# Reshaping a nanobody against thioredoxin

The target is thioredoxin from Mycoplasmatota.

Target sequence: MTVINSSQEFKKTLEENERVLVDFYADWCGPCKMMAPLFEQASKEVTGVTFAKLNVDVVAEVAQEFQIFSIPTTIAFLKGKMVGQPTPGFMPKEQIIKLANTLKSE

Starting nanobody, numbered sequentially along the chain: EVQLVESGGGLVQPGGSLRLSCAASGRTDSVVIMGWYRQAPGKGRELVAGILVKSGVTGYADSVKGRFTISRDNAKNTLYLQMNSLRPEDTAVYYCAFGVPDYGNDAGEFYIYWGQGTLVTVSS

Modelled complex:
């Protein structure tokens, strides 16, 4: 699990990893806290995808770039580009795994 | 508890502007998200714009992006919606909403306090 603490770390994570799934969260967000262990579990079950977390209160400039005002929100990246649309809301582990696996099918 | 009172609605010509205000009172210290919703006749309530209180991150529905601006005044506990370049399809009752954390039973939900609404009519 990668923790992104700055805009520079966000860019580096996308540059260094072909397939990235980012969980945008905040510490005050109840649904985010409920999803956190499921996201962690998915990261251990799916290989070939980098799972990362970004606290919107810490890296507000990246959260603003993607207009993340509904949290949790999950965004999938392939070769540094967003794939599909941001996925707002709580996801069970199986849905997180499905989303991550879409990045592996090219 | 939180009480919300909207104001600033009215009749305006296409291309015109309005500024909506939402005055909040009560226990506002736990509010983490604020937003404006609207409901046109015969349709469901839809999110127009939102803001995360701590980070200041804002977001807009695609239909209003570039025309509407959400803002707040923390000192006055007031949320604003500046609406420019109004069109007939913007006609709706506009609602202010403040969300507090709900650590209760459902993932993805906040407890939402709603105002009574203010009518915006865009017509020539």
């Amino acid at each position: 699990m990668t923790v992104i603490n700055s805009s520079q770390e966000f860019k580096k994570t996308l540059e260094e990893n072909e397939r990235v799934l980012v969980d945008f969260y905040a510490d005050w967000c109840g649904p985010c806290k409920m999803m956190a262990p499921l996201f962690e579990q998915a990261s251990k079950e799916v290989t070939g995808v980098t799972f990362a977390k970004l606290n919107v209160d810490v890296v507000a400039e990246v959260a603003q770039e993607f207009q993340i005002f509904s949290i949790p929100t999950t965004i999938a990246f392939l070769k540094g580009k967003m794939v599909g649309q941001p996925t707002p809301g709580f996801m069970p582990k199986e849905q997180i795994i499905k989303l991550a696996n879409t990045l592996k099918s090219e | 508890e939180v009480q919300l009172v909207e104001s600033g609605g009215g009749l305006v010509q296409p291309g015109g502007s309005l500024r909506l205000s939402c005055a909040a009172s009560g226990r506002t210290d736990s509010v983490v998200i604020m937003g404006w919703y609207r409901q046109a006749p015969g349709k469901g309530r839809e999110l127009v714009a939102g803001i995360l209180v701590k980070s200041g991150v804002t977001g807009y529905a695609d239909s209003v992006k570039g025309r509407f601006t959400i803002s707040r005044d923390n000192a006055k506990n007031t949320l604003y919606l500046q609406m420019n370049s109004l069109r007939p399809e913007d006609t709706a009752v506009y609602y202010c909403a403040f969300g507090v954390p709900d650590y209760g039973n459902d993932a993805g939900e906040f407890y939402i306090y709603w105002g009574q609404g203010t009518l915006v009519t865009v017509s020539s």

Nothing here was measured in a laboratory: every structure and every effect on binding is a computer prediction.

## CDR2 and CDR3 near the target's Asp57 and Trp28

The first mutant was Lys54→Ser/Thr58→Tyr/Phe110→Leu. In the starting nanobody, CDR2's Lys54 lay against the target's Asp57 and Thr58 made a backbone hydrogen bond to Gln64, while CDR3's Phe110 rested on Trp28. The mutant was predicted to bind far more weakly, with no reliable placement on the target. Losing a positive charge beside an acid, or an aromatic ring beside a tryptophan, could have been costly, but the three effects could not be separated.

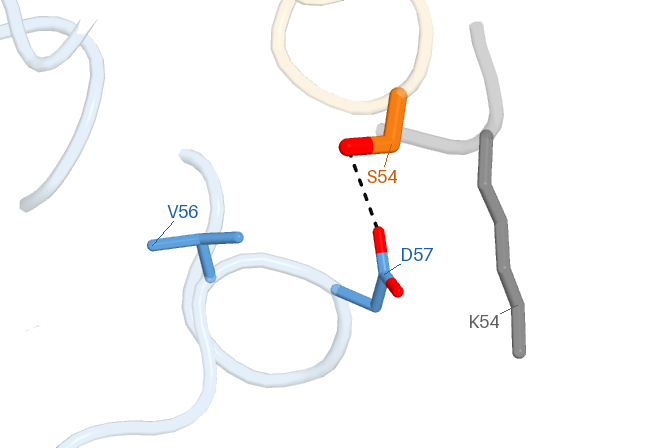
Lys54→Ser beside the target's Val56 and Asp57, with the old side chain in gray, the new one in orange and target residues in blue. Throughout, dashed lines are the polar contacts of just the one model drawn; the discussion ignores those that don't recur across predictions.

Val32→Gly/Gly104→Tyr/Ala107→Leu was also made from the starting design. Val32, in CDR1, sat against the target's Trp28. In CDR3, Gly104 had no lasting contact and Ala107 only grazed the target's Pro31 and Met34. The modelled interaction got much stronger, and all three mutations were kept in what became the best design so far.

The new Tyr104 lay across the target's Gly30, Pro31 and Met34, a largely nonpolar patch that suits a flat ring, and Leu107 brushed Phe90. Gly32 hardly reached Trp28, but the binder's Val31 and Ile33 now packed there in place of Leu52 and Phe110. Leu52 gained a contact with the target's Val56. Removing the valine may have let CDR1 settle around the tryptophan while the tyrosine covered new surface, though no single mutation could take the credit.

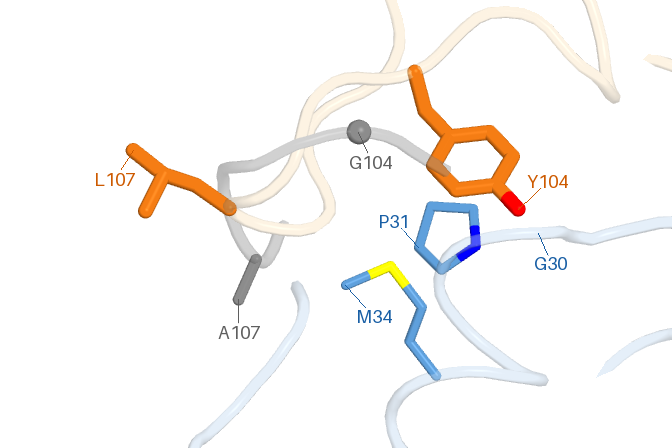
Gly104→Tyr and Ala107→Leu, with the target's Gly30, Pro31 and Met34.

## CDR3 at positions 111 and 105

Tyr111→Leu replaced a CDR3 residue that had no consistent contact with thioredoxin. Compared with the best design so far, predicted binding was much weaker, and no dependable complex emerged. Target contacts did not explain this. The tyrosine ring may have supported the shape of the loop from within the nanobody.

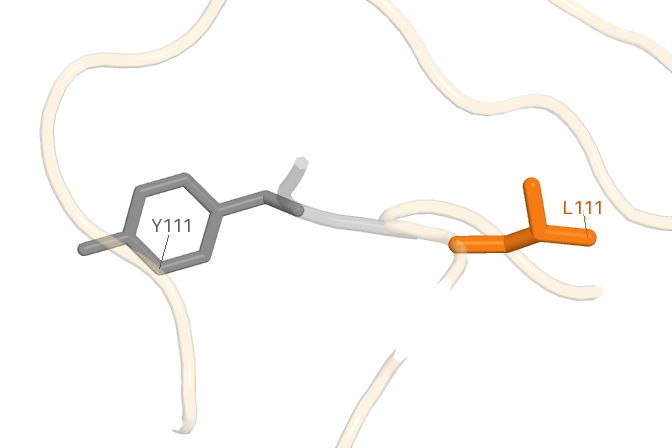
Tyr111→Leu, with no target residue near enough to be drawn.

Asn105→Ser shortened a polar side chain that lightly touched the target's Met34. This was expected to hurt badly. Ser105 made no lasting contact, its neighbor Tyr104 came away from the target's Gly30, Pro31 and Met34, and the binder's Phe110 returned to Trp28. The pattern suggested that position 105 influenced how CDR3 sat, at least with the rest of the loop as it then was.

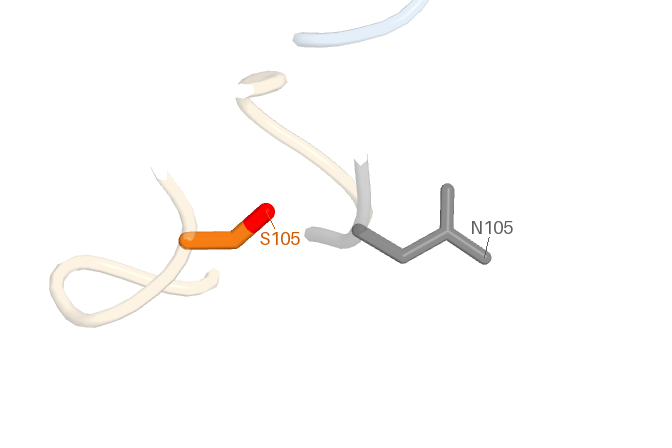
Asn105→Ser, with no target residue within drawing range.

## Around the target's Trp28 and its Ala60–Ile68 patch

The next mutant was Gly32→Tyr/Lys54→Gly/Phe110→Leu. The binder's Gly32 skimmed the target's Trp28, Lys54 lay along Asp57, and Phe110 sat against Cys29 and Pro31. The modelled interaction became far weaker, leaving no trustworthy binding arrangement. A tyrosine may have crowded the space beside Trp28. However, this mutant also gave up the same lysine and phenylalanine as the first, so the cause remained open.

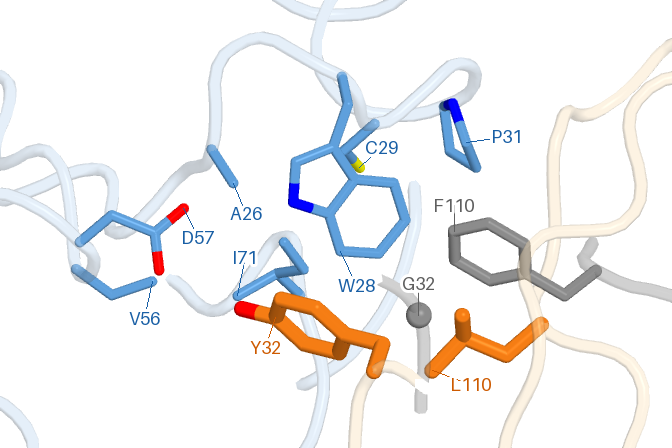
Phe110→Leu and Gly32→Tyr, with target residues including Trp28, Cys29, Pro31 and Ile71.

Val57→Ile added one methylene group to a CDR2 side chain nestled among the target's Ala60, Ala63, Gln64 and Ile68. The mutant was predicted to bind much more weakly and could not be placed with confidence. Both side chains are branched and hydrophobic, so size was the likely problem. Where valine already fills a shallow hollow, even one more carbon can push the surrounding loop away.

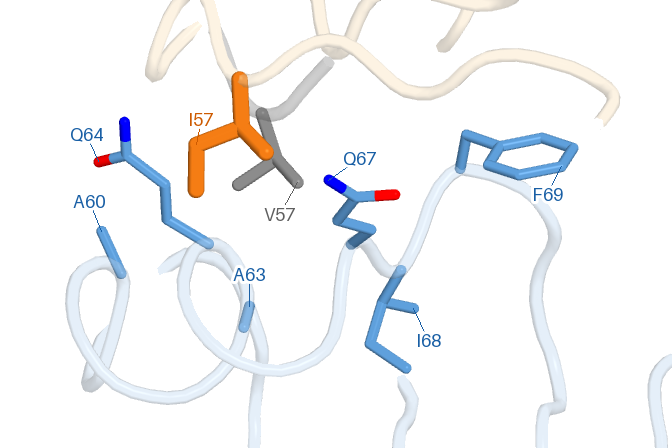
Val57→Ile among the target's Ala60, Ala63, Gln64 and Ile68.

Pro101→Trp changed a CDR3 residue that rested on the target's Trp28. Predicted binding fell sharply, and the nanobody had no clear position on the target. Proline offers a compact ring that packs well on aromatic faces, and it also restrains the backbone. A tryptophan probably sacrificed that restraint while demanding much more room.

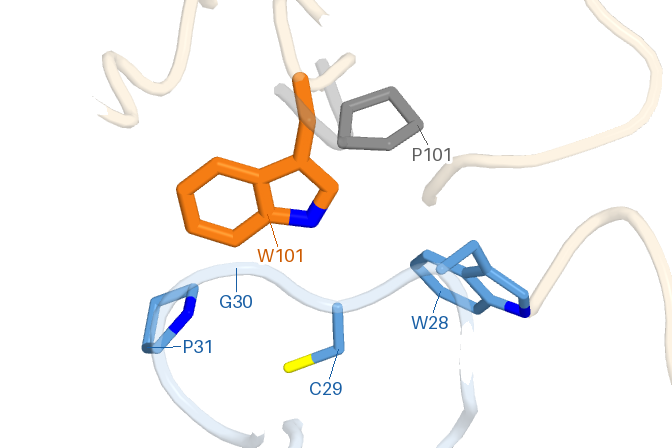
Pro101→Trp next to the target's Trp28, Cys29, Gly30 and Pro31.

Gly50→Arg/Thr58→Phe/Pro101→Leu altered the same proline along with two CDR2 residues. Gly50 just reached the target's Phe69, and Thr58 made the backbone hydrogen bond to Gln64. Together the mutations were expected to hurt severely, and no convincing complex formed. The result fitted a need for proline at 101, but a long, charged arginine beside the target's Phe69 or a bulky ring at 58 could also have been responsible.

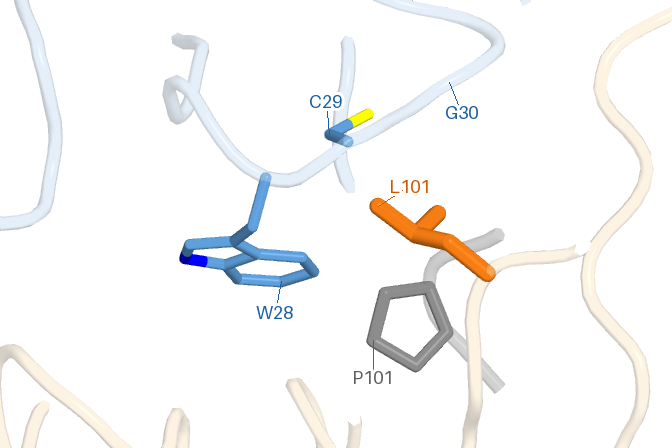
Pro101→Leu beside the target's Trp28, Cys29 and Gly30.

In Gly32→Ser/Ile33→Met/Ser55→Arg, two mutations faced the target's Trp28, which Gly32 grazed and Ile33 packed against. The third replaced a CDR2 serine in light contact with the target's Val56, Asp57 and Ala60. The modelled interaction got much weaker, with no settled placement. Flexible methionine may have fitted the tryptophan less well than isoleucine, or the larger residues at 32 and 55 may have lacked room. An arginine near the target's Asp57 was evidently not enough to compensate.

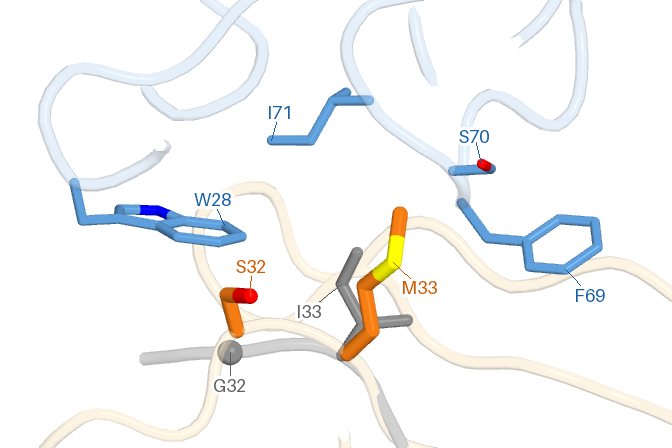
Ile33→Met and Gly32→Ser, with the target's Trp28, Phe69, Ser70 and Ile71.

Gly32→Phe/Tyr104→Asn put a ring where the glycine had skimmed the target's Trp28 and removed the ring that covered Gly30, Pro31 and Met34. This mutant was predicted to bind far more weakly, and its position on the target was uncertain. Small, polar asparagine would be a poor cover for that nonpolar patch. Tyrosine, serine and phenylalanine at 32 had now each appeared in a weaker design, which hinted at a preference for glycine, although none was tested alone.

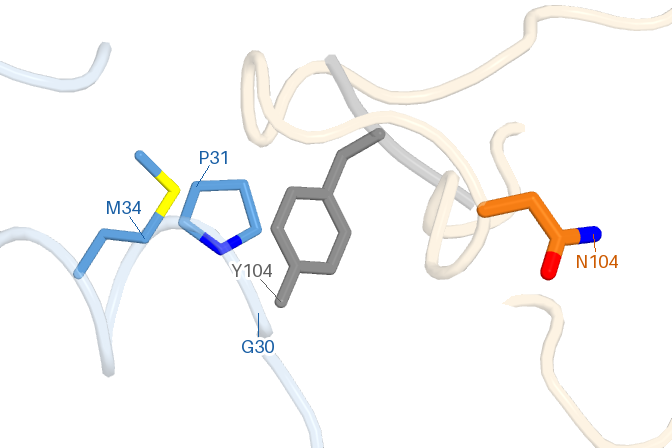
Tyr104→Asn facing the target's Gly30, Pro31 and Met34.

## Near the target's Phe69, Pro31 and Phe90

Gly50→Arg/Gly59→Tyr/Phe110→Arg enlarged two CDR2 glycines and replaced the CDR3 ring on the target's Cys29 and Pro31. Both glycines lightly touched the target's Phe69, and Gly59 also brushed Gln67. Modelled binding was far weaker, and no reliable arrangement was found. The glycines may have left room for Phe69 to approach the nanobody, and the charged end of an arginine would suit Cys29 and Pro31 poorly. Either could have accounted for the loss.

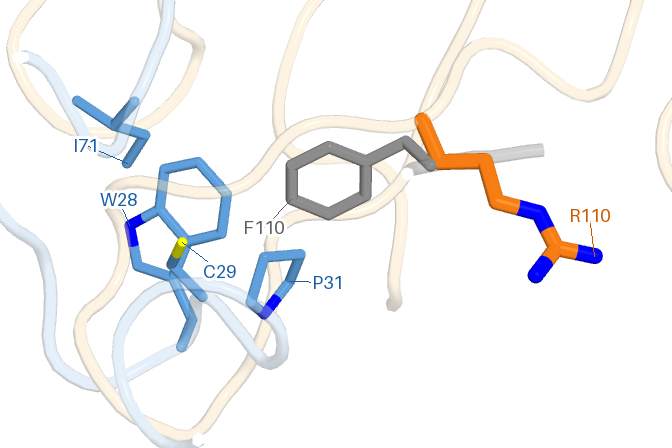
Phe110→Arg, with the target's Trp28, Cys29, Pro31 and Ile71.

Leu107→Ser exchanged a hydrophobic CDR3 side chain, which only grazed the target's Phe90, for a small polar one. The mutant was predicted to bind more weakly, though the drop was smaller than the earlier ones. Ser107 made only a faint contact with the target's Met34. Leucine thus seemed to contribute even from the rim of the interface, perhaps by sheltering nonpolar surface from water.

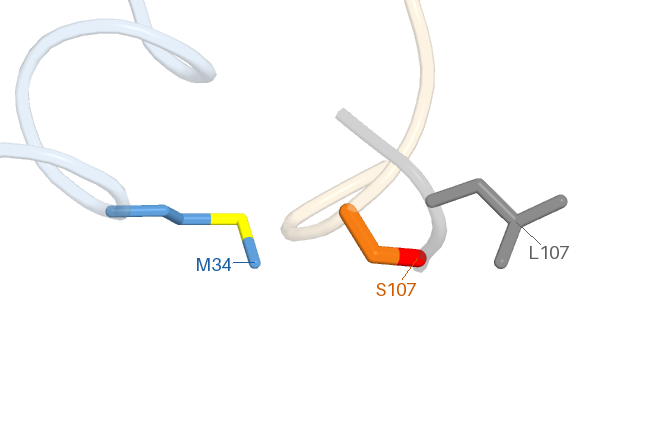
Leu107→Ser near the target's Met34.

The mutant Leu52→Ile/Phe110→Arg changed the CDR2 leucine lying on the target's Val56 and Phe69, and the phenylalanine on Cys29 and Pro31. The modelled interaction weakened greatly. Ile52 kept Phe69 but packed against Trp28 instead of Val56. Arg110 found no stable contact, and the binder's Tyr104 lost touch with Met34. Isoleucine branches closer to the backbone than leucine, which may have redirected the CDR2 packing, while the arginine probably loosened CDR3. Their separate shares were unknown.

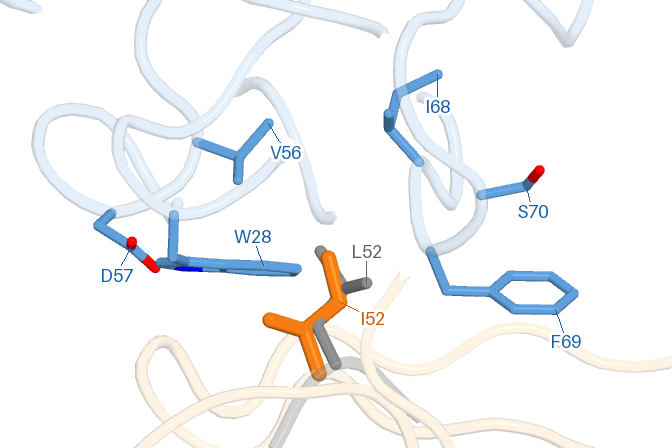
Leu52→Ile among target residues including Trp28, Val56 and Phe69.

Leu52→Pro/Tyr104→Arg/Asn105→His revisited that leucine. It also replaced the tyrosine on the target's Gly30, Pro31 and Met34, and the asparagine that brushed Met34. The combination was expected to hurt a great deal, and it yielded no credible complex. Proline lacks a backbone NH and could have distorted the strand leading into the CDR2 turn, while arginine would have brought charge to a nonpolar patch. With both loops changed, neither explanation could be singled out.

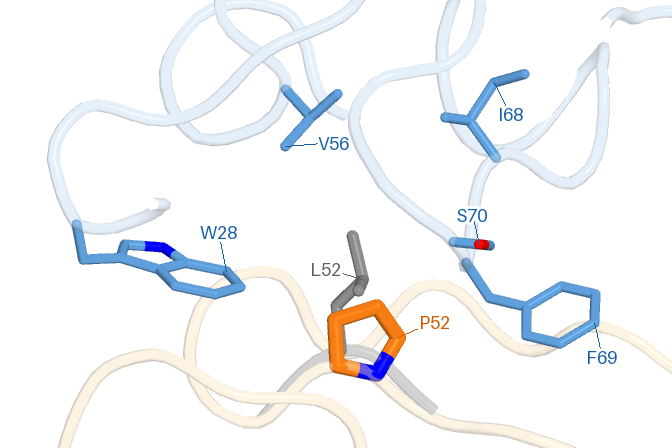
Leu52→Pro, with target residues including Trp28, Val56 and Phe69.

## The edges of the binding loops

Gly59→Asn/Gly108→Pro replaced two glycines with only glancing contacts. Gly59, in CDR2, lay near the target's Gln67 and Phe69, and Gly108, in CDR3, lay near Pro31, Met34 and Phe90. Predicted binding dropped steeply, with no well-defined placement. Glycine permits close approach and backbone angles that other residues, especially proline, cannot easily adopt. One or both positions may have depended on that freedom.

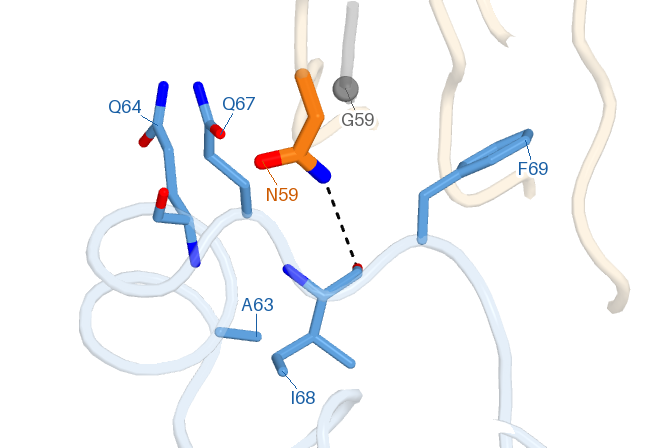
Gly59→Asn near the target's Gln64, Gln67, Ile68 and Phe69.

Val31→Leu/Thr58→Asn/Tyr104→Leu made one change in each CDR. Val31 packed on the target's Trp28, Thr58 was hydrogen-bonded to Gln64, and Tyr104 covered Gly30, Pro31 and Met34. The mutant was predicted to bind much more weakly. Leu31 still reached Trp28, and Asn58 preserved the backbone hydrogen bond, but Leu104 had no lasting contact. That made position 104 the leading suspect, though not a proven one. Its patch seemed to call for the reach and flat face of a ring as well as hydrophobicity.

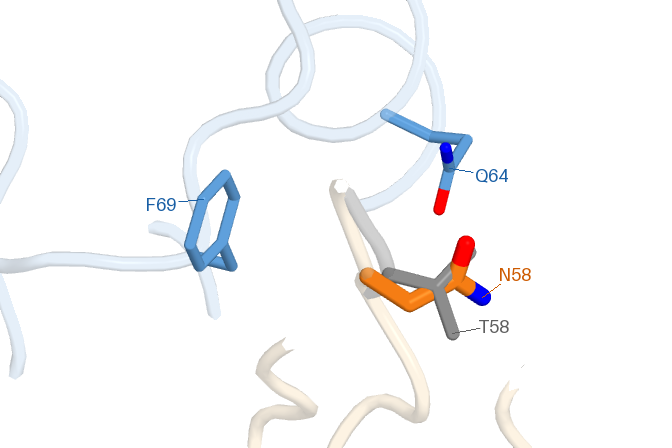
Thr58→Asn beside the target's Gln64 and Phe69.

Asp106→Phe put an aromatic ring in place of a CDR3 acid that just touched the target's Met34. The modelled interaction got far weaker, and the nanobody could not be positioned reliably. So faint a contact did not explain the loss. Aspartate often stabilizes turns by hydrogen bonding to nearby backbone, and it may have done so here.

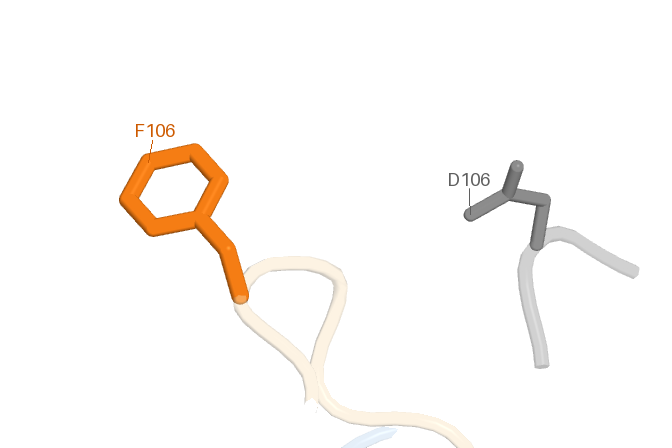
Asp106→Phe, with no target residue close enough to appear.

## The base of CDR3

Gly99→Lys/Asn105→Ser combined a change at a glycine that had no regular target contact with the earlier replacement of the asparagine beside the target's Met34. This mutant was predicted to bind more tightly. It became the best design so far, and both mutations were carried forward.

Neither new residue made a lasting contact. As with Asn105→Ser alone, the binder's Tyr104 left the target's Gly30, Pro31 and Met34, and Phe110 picked up Trp28. Since the serine alone had been strongly unfavorable in the same background, Lys99 made the difference, but the contacts did not show how. Replacing a flexible glycine may have steadied the base of the loop. The result also showed that a design could improve in the model without the Tyr104 contacts.

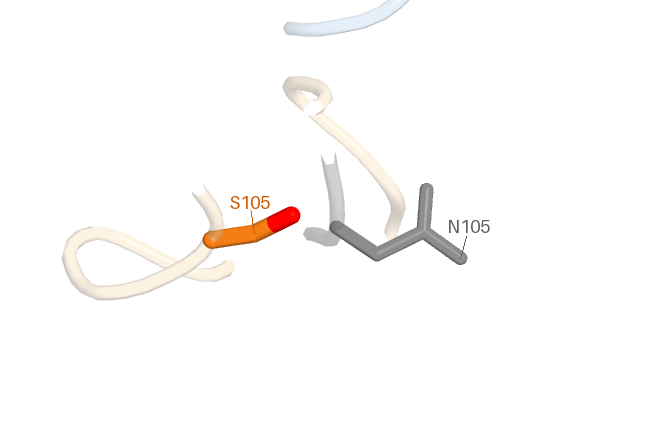
Asn105→Ser, shown without target residues because none lies close enough.

Val100→Asp, made on that new background, replaced another CDR3 residue with no consistent target contact. It was expected to help, and it was kept. Asp100 did not engage the target either, but the binder's Tyr104 returned to Gly30, Pro31 and Met34. Phe110 let go of Trp28 and Cys29 while staying on Pro31. The benefit was probably indirect, with the aspartate favoring a loop shape that presented the tyrosine to its patch.

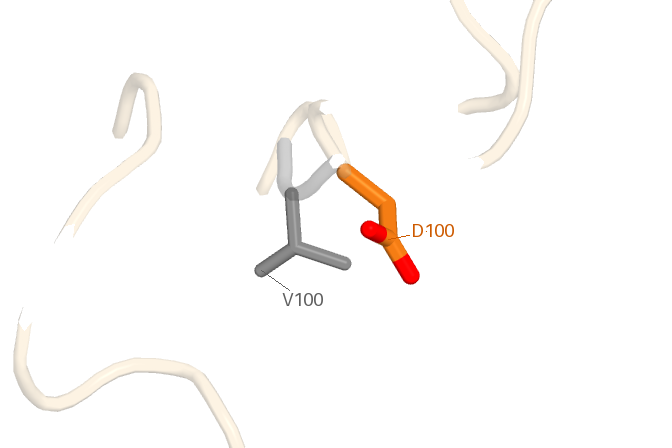
Val100→Asp, with no target residue near enough to show.

## What this thioredoxin wants from a binder

The best design overall carried Val32→Gly/Gly99→Lys/Val100→Asp/Gly104→Tyr/Asn105→Ser/Ala107→Leu. It was predicted to bind far more tightly than the starting nanobody, and its interface was modelled with confidence.

Best design: EVQLVESGGGLVQPGGSLRLSCAASGRTDSVGIMGWYRQAPGKGRELVAGILVKSGVTGYADSVKGRFTISRDNAKNTLYLQMNSLRPEDTAVYYCAFKDPDYYSDLGEFYIYWGQGTLVTVSS

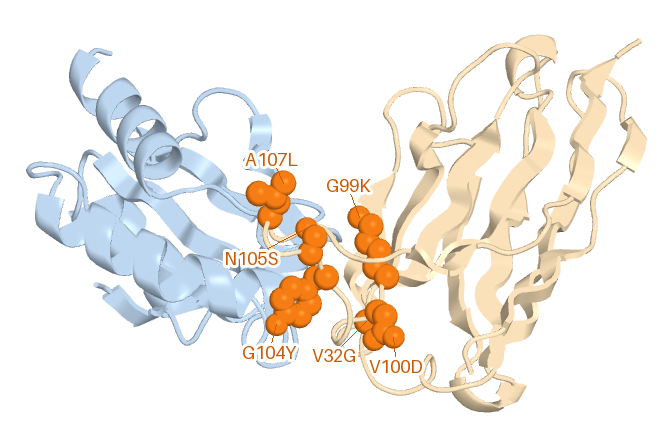
The whole final complex, with the target in pale blue, the binder in pale orange and the side chains that differ from the start as orange spheres.

The predictions favor compact, nonpolar packing around the target's Trp28, supplied by the binder's Val31, Ile33 and Pro101, with glycine at 32 apparently leaving room. On the neighboring Gly30, Pro31 and Met34 they favor aromatic cover, with Tyr104 across the patch and Phe110 against Pro31. At binder position 107, hydrophobic leucine is preferred to serine.

On the other side of the site, the favored design sets Leu47 and Leu52 against the target's Phe69, with Leu52 also reaching Val56, and places Lys54 beside the acidic Asp57. The hollow formed by the target's Ala60, Ala63, Gln64 and Ile68 prefers valine at binder position 57, where even isoleucine appears too large. The binder's Thr58 and Tyr60 add backbone hydrogen bonds to the target's Gln64 and Gln67, respectively.

The predictions argue against bulk at binder positions 57 and 101. Less firmly, since those mutations came in groups, they argue against replacing the glycines at 32, 50, 59 and 108 or the rings at 104 and 110. They also favor attention to CDR3 residues that touch the target little or not at all: keep Tyr111 and Asp106, include Lys99 and Asp100, and avoid Ser105 without Lys99.